Notebook: a nanobody against a response regulator domain

The target is a response regulatory domain-containing protein from Ponticaulis; the sequence used may be one domain of it. Response regulators are bacterial signalling proteins, typically switched by phosphorylation of an aspartate. The binder is a 114-residue nanobody. No measured affinity supports anything below: the structures and the outcomes are both computed.

Target sequence: MTGPFSGHALLVEDNTIIALDVADMLESMGAAQVHVANNCDEAMDILNNHPIAYAVVDVMLDGQTCEPVALSLSQQAIPFIYASGMNELQASLPEAPNVTKPYSPDALLSALENSIRRGWDLKPA
Starting nanobody, the first parent: QVQLVETGGGLVQPGGSLRLSCTASGFTDNIVTMTWYRQAPGKQRELVAVINLYFDLTNYTDSVRGRFTISRDNTKNMVYLQMNSLKPEDTAVYYCNVNNGSSWGQGTQVTVSS

Predicted complex (target, then binder):
């Protein structure tokens, strides 16, 4: 029996080496498949075409904020966390747990567990 | 390919209740979320309620919070929308959807009128 983080994971990360390392962490936690997106458009495409159960979202990708992905995840009740540097989160982003880079597998799992335990509300359109 | 069937709509007076059902059939192994949308004449389809089947998380648009309840039947790939305290502005065709996908059923009409 795998833990609660089975299924398909979305990982939004533009550094390929970091993405492989985090994908390995998610696979060790029980992910059936990890879909890596290197930019926000690719992340949205993955969300629209695959049965994503949870996500890890780097807030800043090559100078861009991935707000549309975070909003879509929130609206669909897909639990997710932000992966960020210390002061990168913007007030306009949907609330979600954050893990600060660099992070351990234990920190990643703890943040994901928090993403399930939080109350969920749709934002007004 | 997933087929979606919505049932349970009807005509009801303000303050009344209806329970909608959504049945998913076909290739249902990868269903993660099931969502109710609605579309009133001349308006865009809007999200009403969502249930995440992996984690049993639910969410609602503000205009229905406290009045509508989304729930599921684990054994039948069925999702329900219990609609209480119905208002004329809830009048719409209600659709269910899986994984925010492109497949839609025929929908079920809900009309709230005195």
């Amino acid at each position: 029996m795998t833990g609660p983080f089975s299924g398909h994971a979305l990982l939004v990360e533009d550094n390929t080496i970091i993405a492989l390392d985090v994908a390995d962490m998610l696979e060790s936690m029980g992910a059936a498949q990890v879909h890596v997106a290197n930019n926000c458009d690719e992340a949205m495409d993955i969300l629209n075409n695959h049965p994503i159960a949870y996500a890890v979202v780097d807030v800043m990708l090559d100078g861009q904020t991935c707000e549309p992905v975070a909003l879509s995840l929130s609206q669909q009740a897909i639990p997710f966390i932000y992966a960020s540097g210390m002061n990168e989160l913007q007030a306009s982003l949907p609330e979600a747990p954050n893990v600060t880079k660099p992070y351990s597998p234990d920190a990643l799992l703890s943040a994901l567990e928090n993403s399930i335990r939080r109350g969920w509300d749709l934002k007004p359109a | 390919q997933v087929q979606l069937v919505e049932t349970g709509g009807g005509l009801v007076q303000p303050g009344g209740s209806l329970r909608l059902s959504c049945t998913a059939s076909g290739f249902t192994d990868n269903i993660v979320t099931m969502t109710w949308y609605r579309q009133a004449p001349g308006k865009q389809r809007e999200l009403v309620a969502v249930i995440n089947l992996y984690f049993d998380l639910t969410n609602y648009t503000d205009s229905v919070r406290g009045r509508f309840t989304i729930s599921r039947d684990n054994t039948k790939n069925m999702v329900y929308l219990q609609m209480n305290s119905l208002k004329p502005e809830d009048t719409a065709v209600y659709y269910c959807n899986v994984n925010n996908g492109s497949s839609w059923g025929q929908g079920t009409q809900v009309t709230v009128s005195s």

Numbering runs sequentially along each chain, not by an antibody scheme. The target site combines helix residues (Met44, Leu47, Asn48, Ser72, Ser74, Gln75, Gln76, Ile116), the strand residue Tyr54, and loops at Pro4-Gly7, Pro51-Ala53, Ala77-Pro79 and Trp120-Pro124. It is largely apolar, with charge at Asp121 and Lys123. The nanobody covers it mostly with CDR2, while CDR1 and CDR3 reach target Pro51 and Gln76.

Round 1. The mutations are F55L, L57I and N59F, all in CDR2. In the parent, Phe55 contacts target Pro4, Phe5, Pro79 and Ile116; Leu57 contacts Pro79 and Trp120; Asn59 contacts Trp120, Asp121 and Leu122. Predicted annotation for the binder: the trio makes it bind the target much worse. The model gives no trustworthy pose, so there are no new contacts to read. Losing the aromatic ring at 55 may contribute, but the three changes cannot be separated. The parent stays.

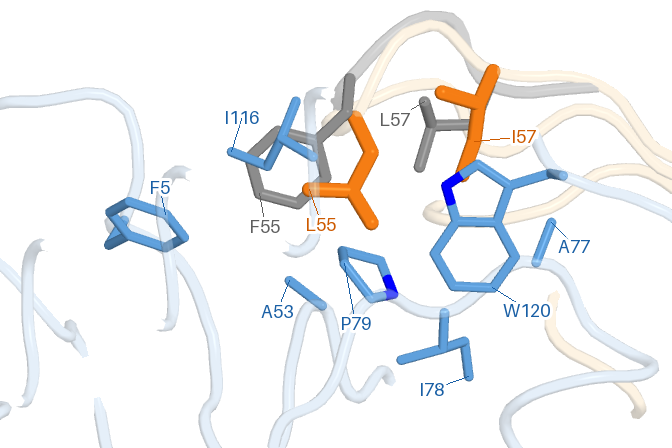
F55L and L57I in orange over the old side chains in gray, laid onto the earlier pose, with target Phe5, Ala53, Ala77, Ile78, Pro79, Ile116 and Trp120 in blue. The close-ups each come from a single predicted structure, whose polar contacts are dashed; the discussion ignores those that don't recur across predictions.

Round 2. The mutations are T58I and N59V, late in CDR2. Thr58 has no steady contact; Asn59 touches target Trp120, Asp121 and Leu122. Predicted affinity class for the pair: improved. Ile58 now contacts target Asp121 and Lys123 and forms a backbone-to-backbone hydrogen bond with Asp121. Val59 meets Ala77 and Trp120, Leu57 adds Ile116, and Tyr60 contacts Asp121, also through its backbone. The larger apolar side chain at 58 probably helps, though the pair is untested apart. Both mutations enter the parent.

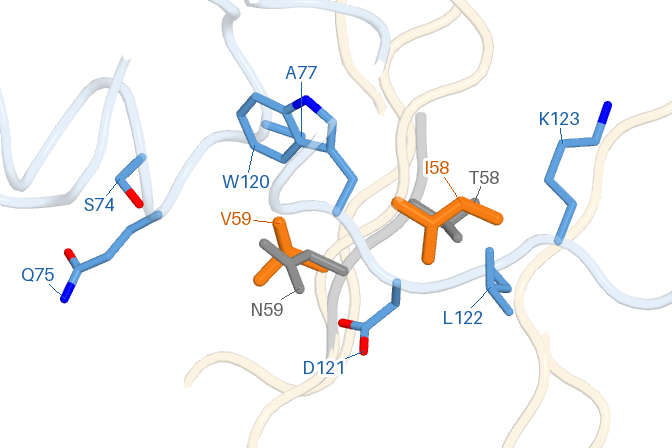
T58I and N59V, with target Ser74, Gln75, Ala77, Trp120, Asp121, Leu122 and Lys123.

Round 3. The mutations are Y54N, D56R and L57G in CDR2. Tyr54 lies against target Gly7 and Ala53, Asp56 forms a salt bridge with Lys123, and Leu57 contacts Pro79, Ile116 and Trp120. The modelled interaction made by this variant loses a great deal of strength against the parent. No reliable pose emerges. Arginine would place positive charge where the parent's aspartate meets a lysine, a plausible handicap, but one of three changes. The parent stays.

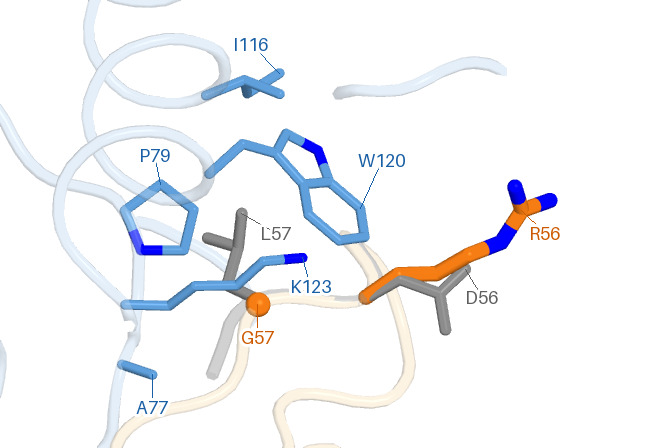
D56R and L57G, with target Ala77, Pro79, Ile116, Trp120 and Lys123.

Round 4. The mutations are N30D in CDR1 and N100R in CDR3. Asn30 contacts target Pro51 and Asn100 contacts Gln76. Were the binder to take on both, the expected result would be a loss of binding. Asp30 keeps Pro51, but Arg100 turns to target His50. Ile58 and Tyr60 also lose their backbone hydrogen bonds to Asp121, and that loss may be what costs the variant. Neither mutation is carried forward.

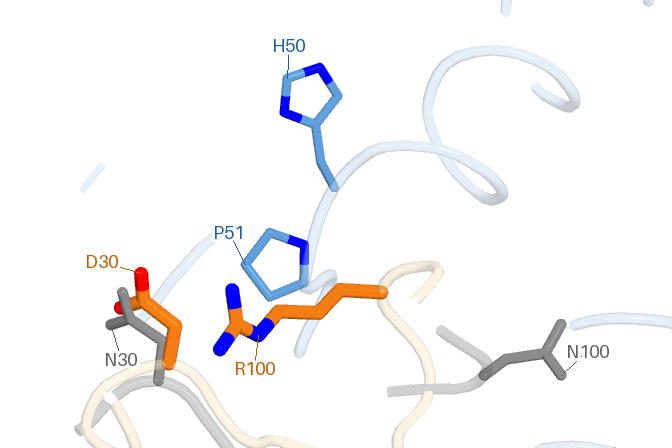
N30D and N100R, the old binder laid onto the new pose, with target His50 and Pro51.

Round 5. The mutations are V32Y in CDR1 and N99F in CDR3. Val32 contacts target Pro51, Ile52 and Ala53; Asn99 only grazes Pro51. On the matter of V32Y with N99F, predicted binding suffers. Tyr32 keeps all three of valine's contacts, and Phe99 merely trades its marginal touch for one on Gln76. The contacts do not explain the result. The parent stays.

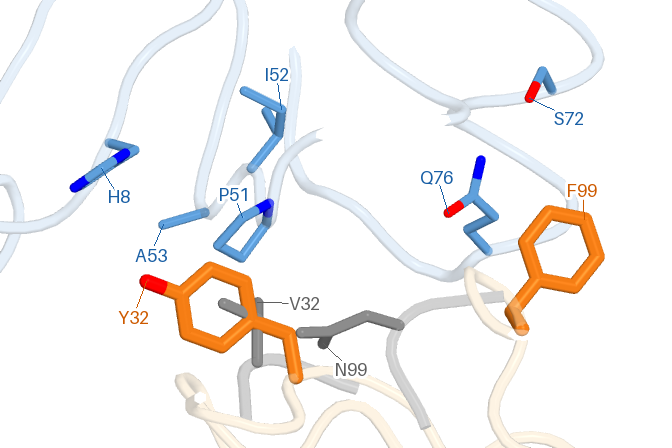
V32Y and N99F, with target His8, Pro51, Ile52, Ala53, Ser72 and Gln76.

Round 6. The mutations are N52Y in CDR2 with N99Q and N100V in CDR3. The Asn52 side chain hydrogen-bonds to the backbone of target Ala77; Asn99 grazes Pro51, and Asn100 contacts Gln76. Predicted annotation: the trio makes the nanobody bind the target much worse. The model cannot place it dependably. Tyrosine is far bulkier than asparagine and may not fit at 52, though the CDR3 changes could share the blame. The parent stays.

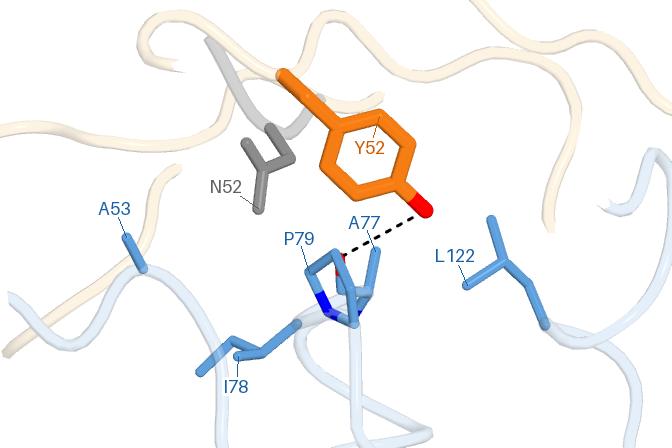
N52Y, with target Ala53, Ala77, Ile78, Pro79 and Leu122.

Round 7. The mutations are V50S and L57G, both in CDR2. Val50 contacts target Gln76 and Ala77; Leu57 contacts Pro79, Ile116 and Trp120. Predicted affinity class for the pair: severely compromised. No pose can be relied on. Both changes remove apolar surface, which would weaken contact with an apolar patch, but their shares are unknown. The parent stays.

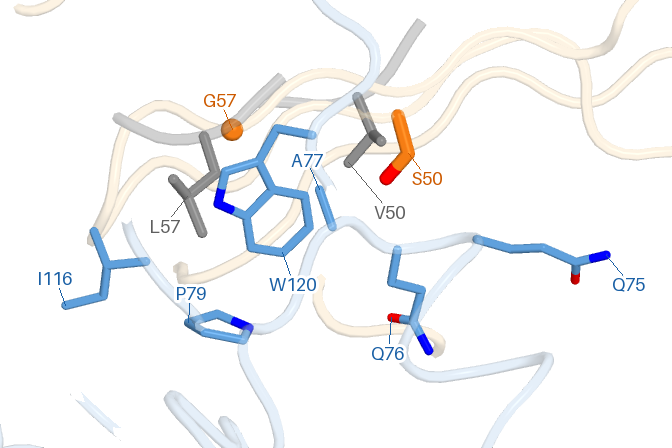
V50S and L57G, with target Gln75, Gln76, Ala77, Pro79, Ile116 and Trp120.

Round 8. The mutations are T33Y in CDR1 and Y54A in CDR2. Thr33 makes slight contact with target Gln76 and Ile78; Tyr54 rests on Gly7 and Ala53. The predicted interaction made by this variant is much weaker than the parent's. Again the pose is not dependable. Alanine gives up the whole ring at 54, while tyrosine adds bulk at 33; either could be harmful. The parent stays.

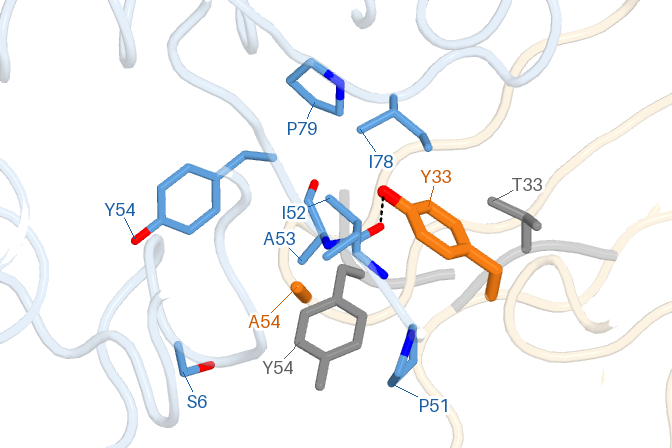
T33Y and Y54A, with target Ser6, Pro51, Ile52, Ala53, Tyr54, Ile78 and Pro79.

Round 9. The mutations are N30D in CDR1 and I58T in CDR2. Asn30 contacts target Pro51; Ile58 contacts Asp121 and Lys123 and shares a backbone hydrogen bond with Asp121. Were the binder to take on the pair, the expected result would be a loss of binding. Asp30 keeps Pro51, but Thr58 has only a faint touch on Trp120. Val59 gains Leu122, while Tyr60 loses Asp121 and Phe55 loses Ala53. Threonine's smaller apolar surface may be the weakness. The parent stays.

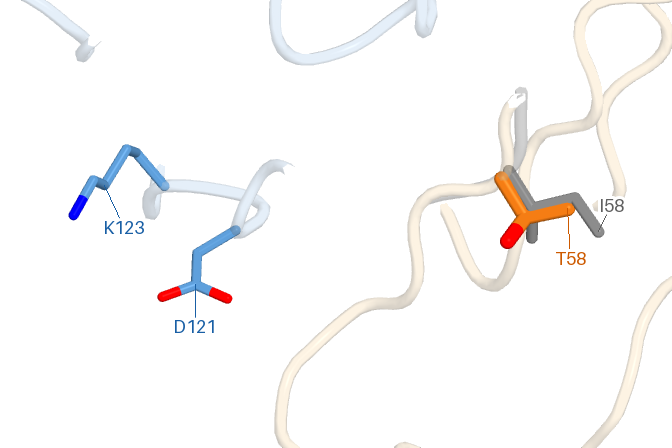
I58T, with target Asp121 and Lys123.

Round 10. The mutations are N30H in CDR1 and Y54W in CDR2. Asn30 contacts target Pro51; Tyr54 contacts Gly7 and Ala53. On the matter of this pair, predicted binding suffers. His30 keeps Pro51. Trp54 keeps both old contacts and adds a side-chain hydrogen bond to the backbone of target Pro4, and the binder's Leu47 gains Gln75. Yet the backbone hydrogen bonds from Ile58 and Tyr60 to Asp121 disappear, perhaps outweighing those gains. The parent stays.

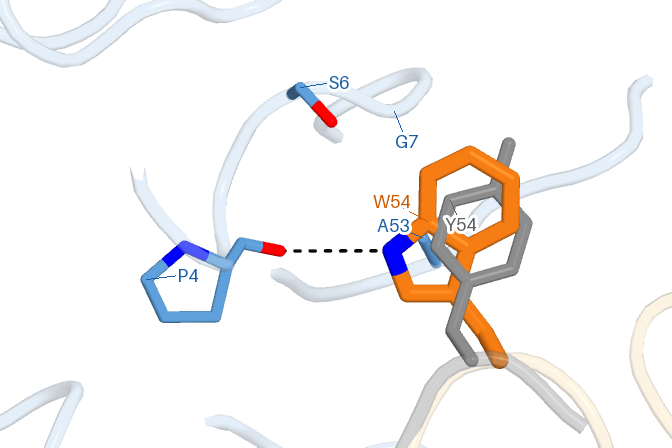
Y54W, with target Pro4, Ser6, Gly7 and Ala53.

Round 11. The mutations are N52G, Y54D and F55W in CDR2. Asn52 hydrogen-bonds to the backbone of target Ala77, Tyr54 contacts Gly7 and Ala53, and Phe55 reaches Pro4, Phe5, Ala53, Tyr54, Pro79 and Ile116. Predicted annotation: the trio makes the nanobody bind the target much worse. No believable pose results. Glycine has no side chain to replace the Asn52 hydrogen bond, and aspartate puts charge beside apolar surface; which of these faults matters more cannot be told. The parent stays.

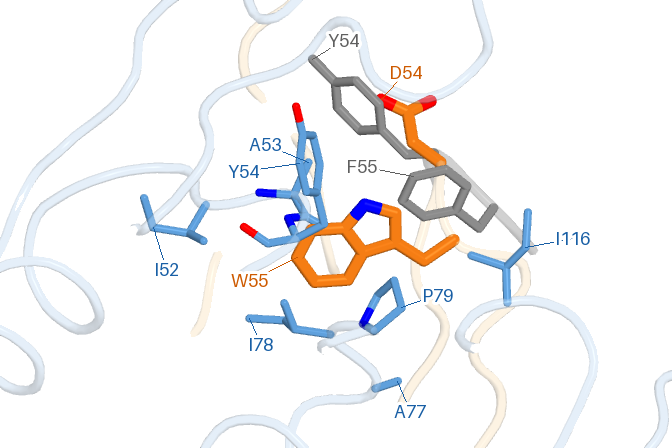
Y54D and F55W, the variant laid onto the earlier pose, with target Ile52, Ala53, Tyr54, Ala77, Ile78, Pro79 and Ile116.

Round 12. The mutations are I58T in CDR2 and S102G in CDR3. Ile58 holds target Asp121 and Lys123; Ser102 has no steady contact. Predicted affinity class for the pair: compromised. Neither new residue makes steady contact. Leu47 gains target Gln75 and Val59 gains Leu122, but Asn52 loses its packing against Ala77, and Tyr60 loses Asp121. With Ser102 idle beforehand, the smaller, more polar Thr58 is the likelier cause. The parent stays.

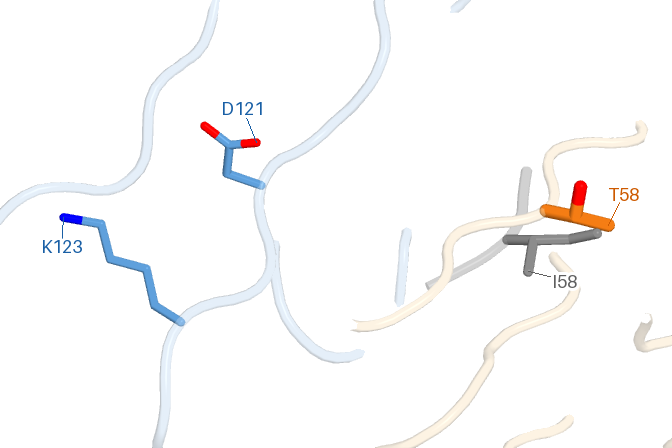
I58T, with target Asp121 and Lys123.

Round 13. The mutations are L57K in CDR2 and N100S in CDR3. Leu57 contacts target Pro79, Ile116 and Trp120; Asn100 contacts Gln76. The predicted interaction made by this variant loses much of its strength against the parent. The model offers no firm pose. Lysine brings charge into a mainly apolar pocket, a likely cost, although N100S is not ruled out. The parent stays.

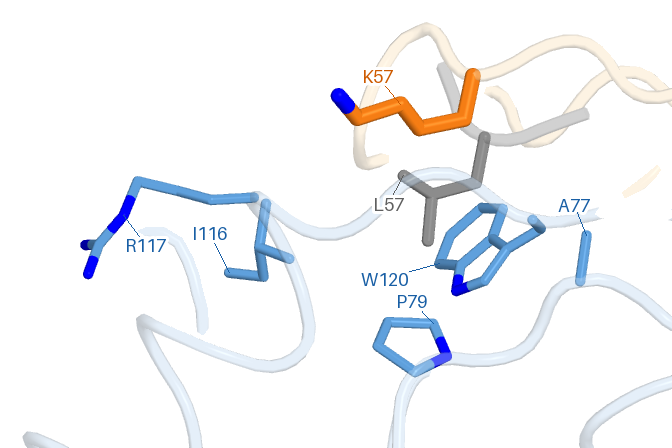
L57K, with target Ala77, Pro79, Ile116, Arg117 and Trp120.

Round 14. The mutations are D56E and I58L, both in CDR2. Asp56 forms a salt bridge with target Lys123; Ile58 contacts Lys123 and Asp121. Were the binder to take on both, the expected result would be a loss of binding. Neither new side chain keeps a steady contact. Leu47 gains Gln75, but Leu57 loses Ile116 and Arg65 loses its packing on Asp121. Glutamate keeps the charge and leucine the apolar character, so size or shape may matter here too. The parent stays.

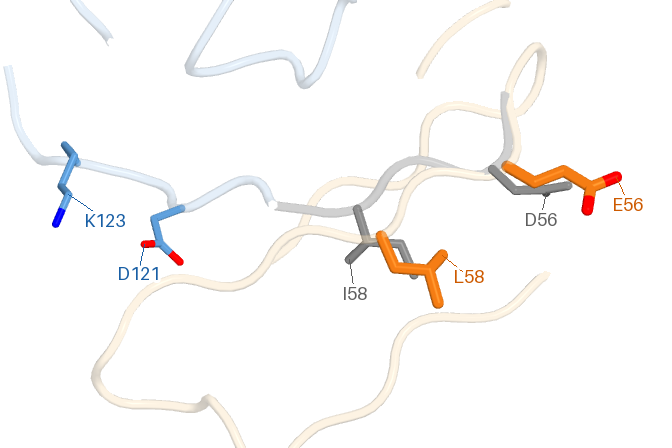
D56E and I58L, with target Asp121 and Lys123.

Round 15. The mutations are F55I, L57K and I58T in CDR2. Phe55 spans target Pro4, Phe5, Ala53, Tyr54, Pro79 and Ile116; Leu57 touches Pro79, Ile116 and Trp120; Ile58 holds Asp121 and Lys123. On the matter of this trio, predicted binding suffers. The pose shifts. Ile55 keeps Pro4, Pro79 and Ile116, Lys57 keeps only Trp120, and Thr58 has no steady contact. Val50 loses Ala77 and Tyr60 loses Asp121. Reduced apolar contact is a reasonable explanation for the group. The parent stays.

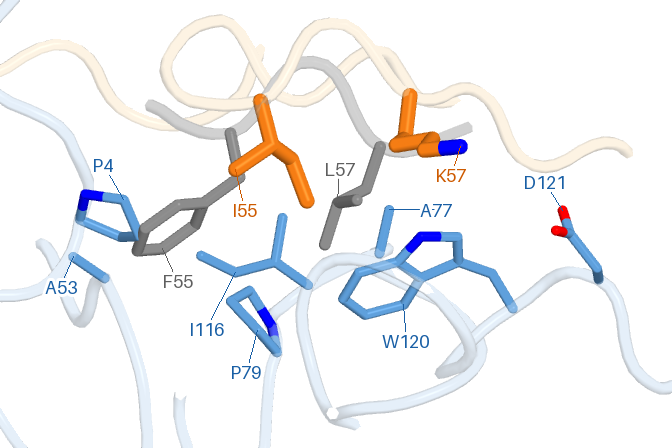
F55I and L57K, with target Pro4, Ala53, Ala77, Pro79, Ile116, Trp120 and Asp121.

Round 16. The mutations are N30S and V32Q in CDR1 and F55L in CDR2. Asn30 contacts target Pro51, Val32 contacts Pro51, Ile52 and Ala53, and Phe55 fills its broad apolar patch. Predicted annotation: the trio makes the nanobody bind the target much worse. No pose is secure. Glutamine is polar where valine meets apolar residues, and leucine lacks phenylalanine's ring; both may hurt. The parent stays.

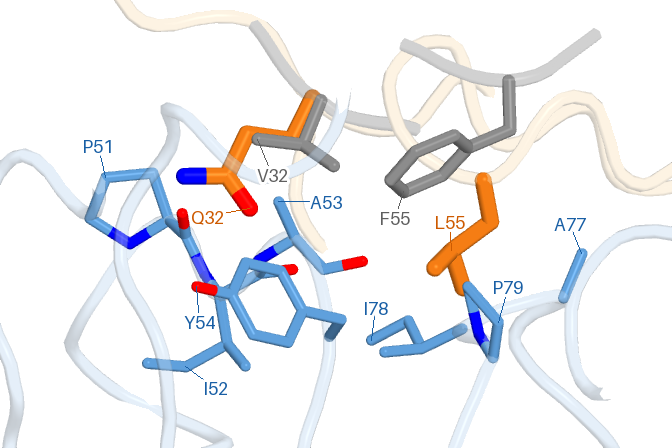
V32Q and F55L, the variant laid onto the earlier pose, with target Pro51, Ile52, Ala53, Tyr54, Ala77, Ile78 and Pro79.

Round 17. The mutations are N30D in CDR1 and V59H in CDR2. Asn30 contacts target Pro51; Val59 contacts Ala77 and Trp120. Predicted affinity class for the pair: improved. Asp30 now only brushes Pro51, and His59 moves to Gln75. In CDR3, Asn99 gains Pro51 and Asn100 gains a hydrogen bond to target Asn48, while Val32 loses Ile52. A polar residue at 59 may suit the glutamine, but the pair is not separated. Both mutations enter the parent.

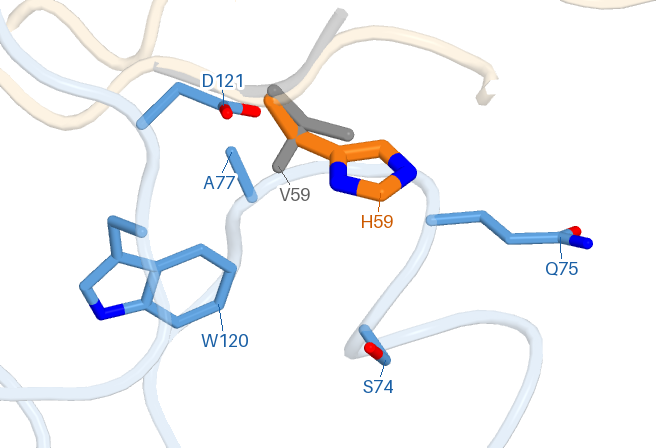
V59H, with target Ser74, Gln75, Ala77, Trp120 and Asp121.

Round 18. The mutations are Y54N, F55V and L57F in CDR2. Tyr54 contacts target Gly7 and Ala53, Phe55 fills the patch from Pro4 to Ile116, and Leu57 meets Pro79, Ile116 and Trp120. The predicted interaction made by this variant is far weaker than the parent's. The pose cannot be trusted. Two aromatic rings are lost at 54 and 55, and the ring added at 57 evidently does not compensate. The parent stays.

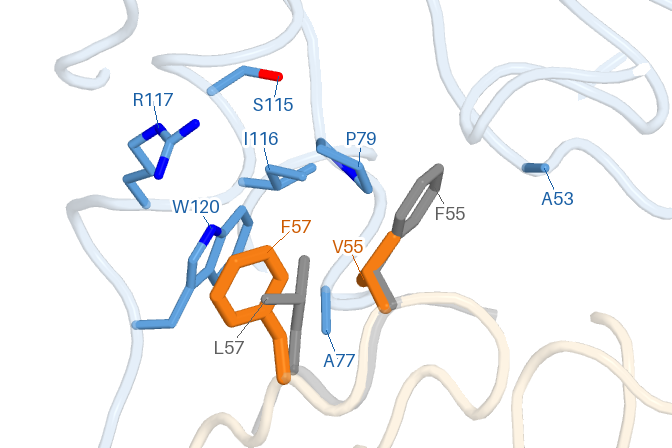
F55V and L57F, the variant laid onto the earlier pose, with target Ala53, Ala77, Pro79, Ser115, Ile116, Arg117 and Trp120.

Round 19. The mutations are Y54F and H59N in CDR2 and N100R in CDR3. Tyr54 contacts target Gly7 and Ala53, His59 contacts Gln75, and Asn100 contacts Gln76 and hydrogen-bonds to Asn48. Were the binder to take on all three, the expected result would be an improvement in binding. Phe54 keeps its contacts and adds Ser6; the Asn59 side chain hydrogen-bonds to the backbone of Ser74 and Gln75; Arg100 keeps both of asparagine's partners. The new polar contacts at 59 may help, though no single change can take the credit. All three enter the parent.

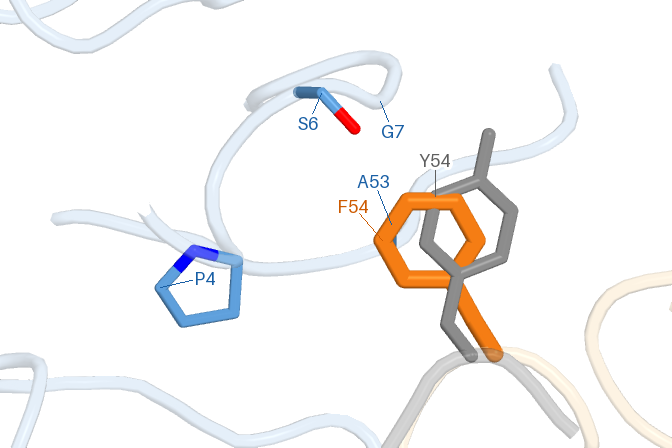
Y54F, with target Pro4, Ser6, Gly7 and Ala53.

This last parent is the best design overall, predicted to bind far better than the start. It differs from the start by N30D, Y54F, T58I and N100R; position 59 has passed through valine and histidine back to asparagine.

Final sequence: QVQLVETGGGLVQPGGSLRLSCTASGFTDDIVTMTWYRQAPGKQRELVAVINLFFDLINYTDSVRGRFTISRDNTKNMVYLQMNSLKPEDTAVYYCNVNRGSSWGQGTQVTVSS

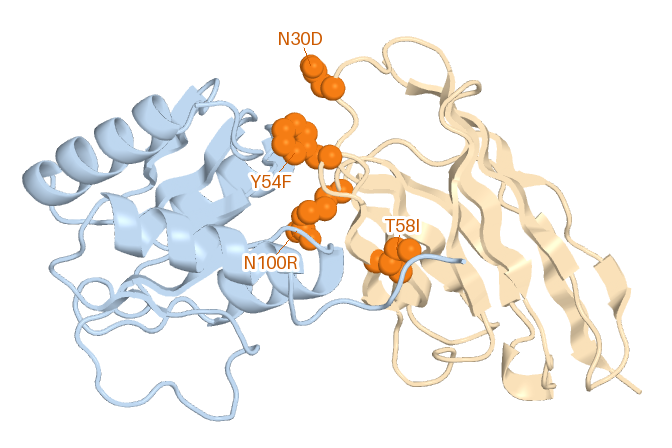
The whole final complex, target pale blue and binder pale orange, with side chains that differ from the start as orange spheres.

What this target wants, as far as the predictions show, is an apolar CDR2 with well-placed polar contacts around it. Position 55 favors phenylalanine: leucine, isoleucine, valine and tryptophan all appear only in weaker variants. Position 57 favors leucine over glycine, lysine, isoleucine or phenylalanine. Position 54 favors a ring, with phenylalanine in the best design; asparagine, alanine and aspartate accompany large losses, and tryptophan a plain one. These mutations always came in company, so each preference is a pattern rather than a proof.

At 58, isoleucine is favored for reaching target Asp121 and Lys123; threonine and leucine both accompany losses. Asp56 suits Lys123, and neither arginine nor glutamate replaces it well. Arg65, never varied, pairs with Asp121. Asn52 is best left to bond with the Ala77 backbone, and small apolar valines are favored at 50 and 32.

Other positions depend on their surroundings. Position 59 accepts asparagine, valine or histidine in improving designs, while phenylalanine appears only in a failing trio. Asp30 and Arg100 lose together in one parent, yet each later joins an improving set, so a mutation that fails once may merit another trial in a new background. The predictions advise against shrinking the apolar CDR2 side chains, placing charge at 54 or 57, or disturbing the contacts at Asp121.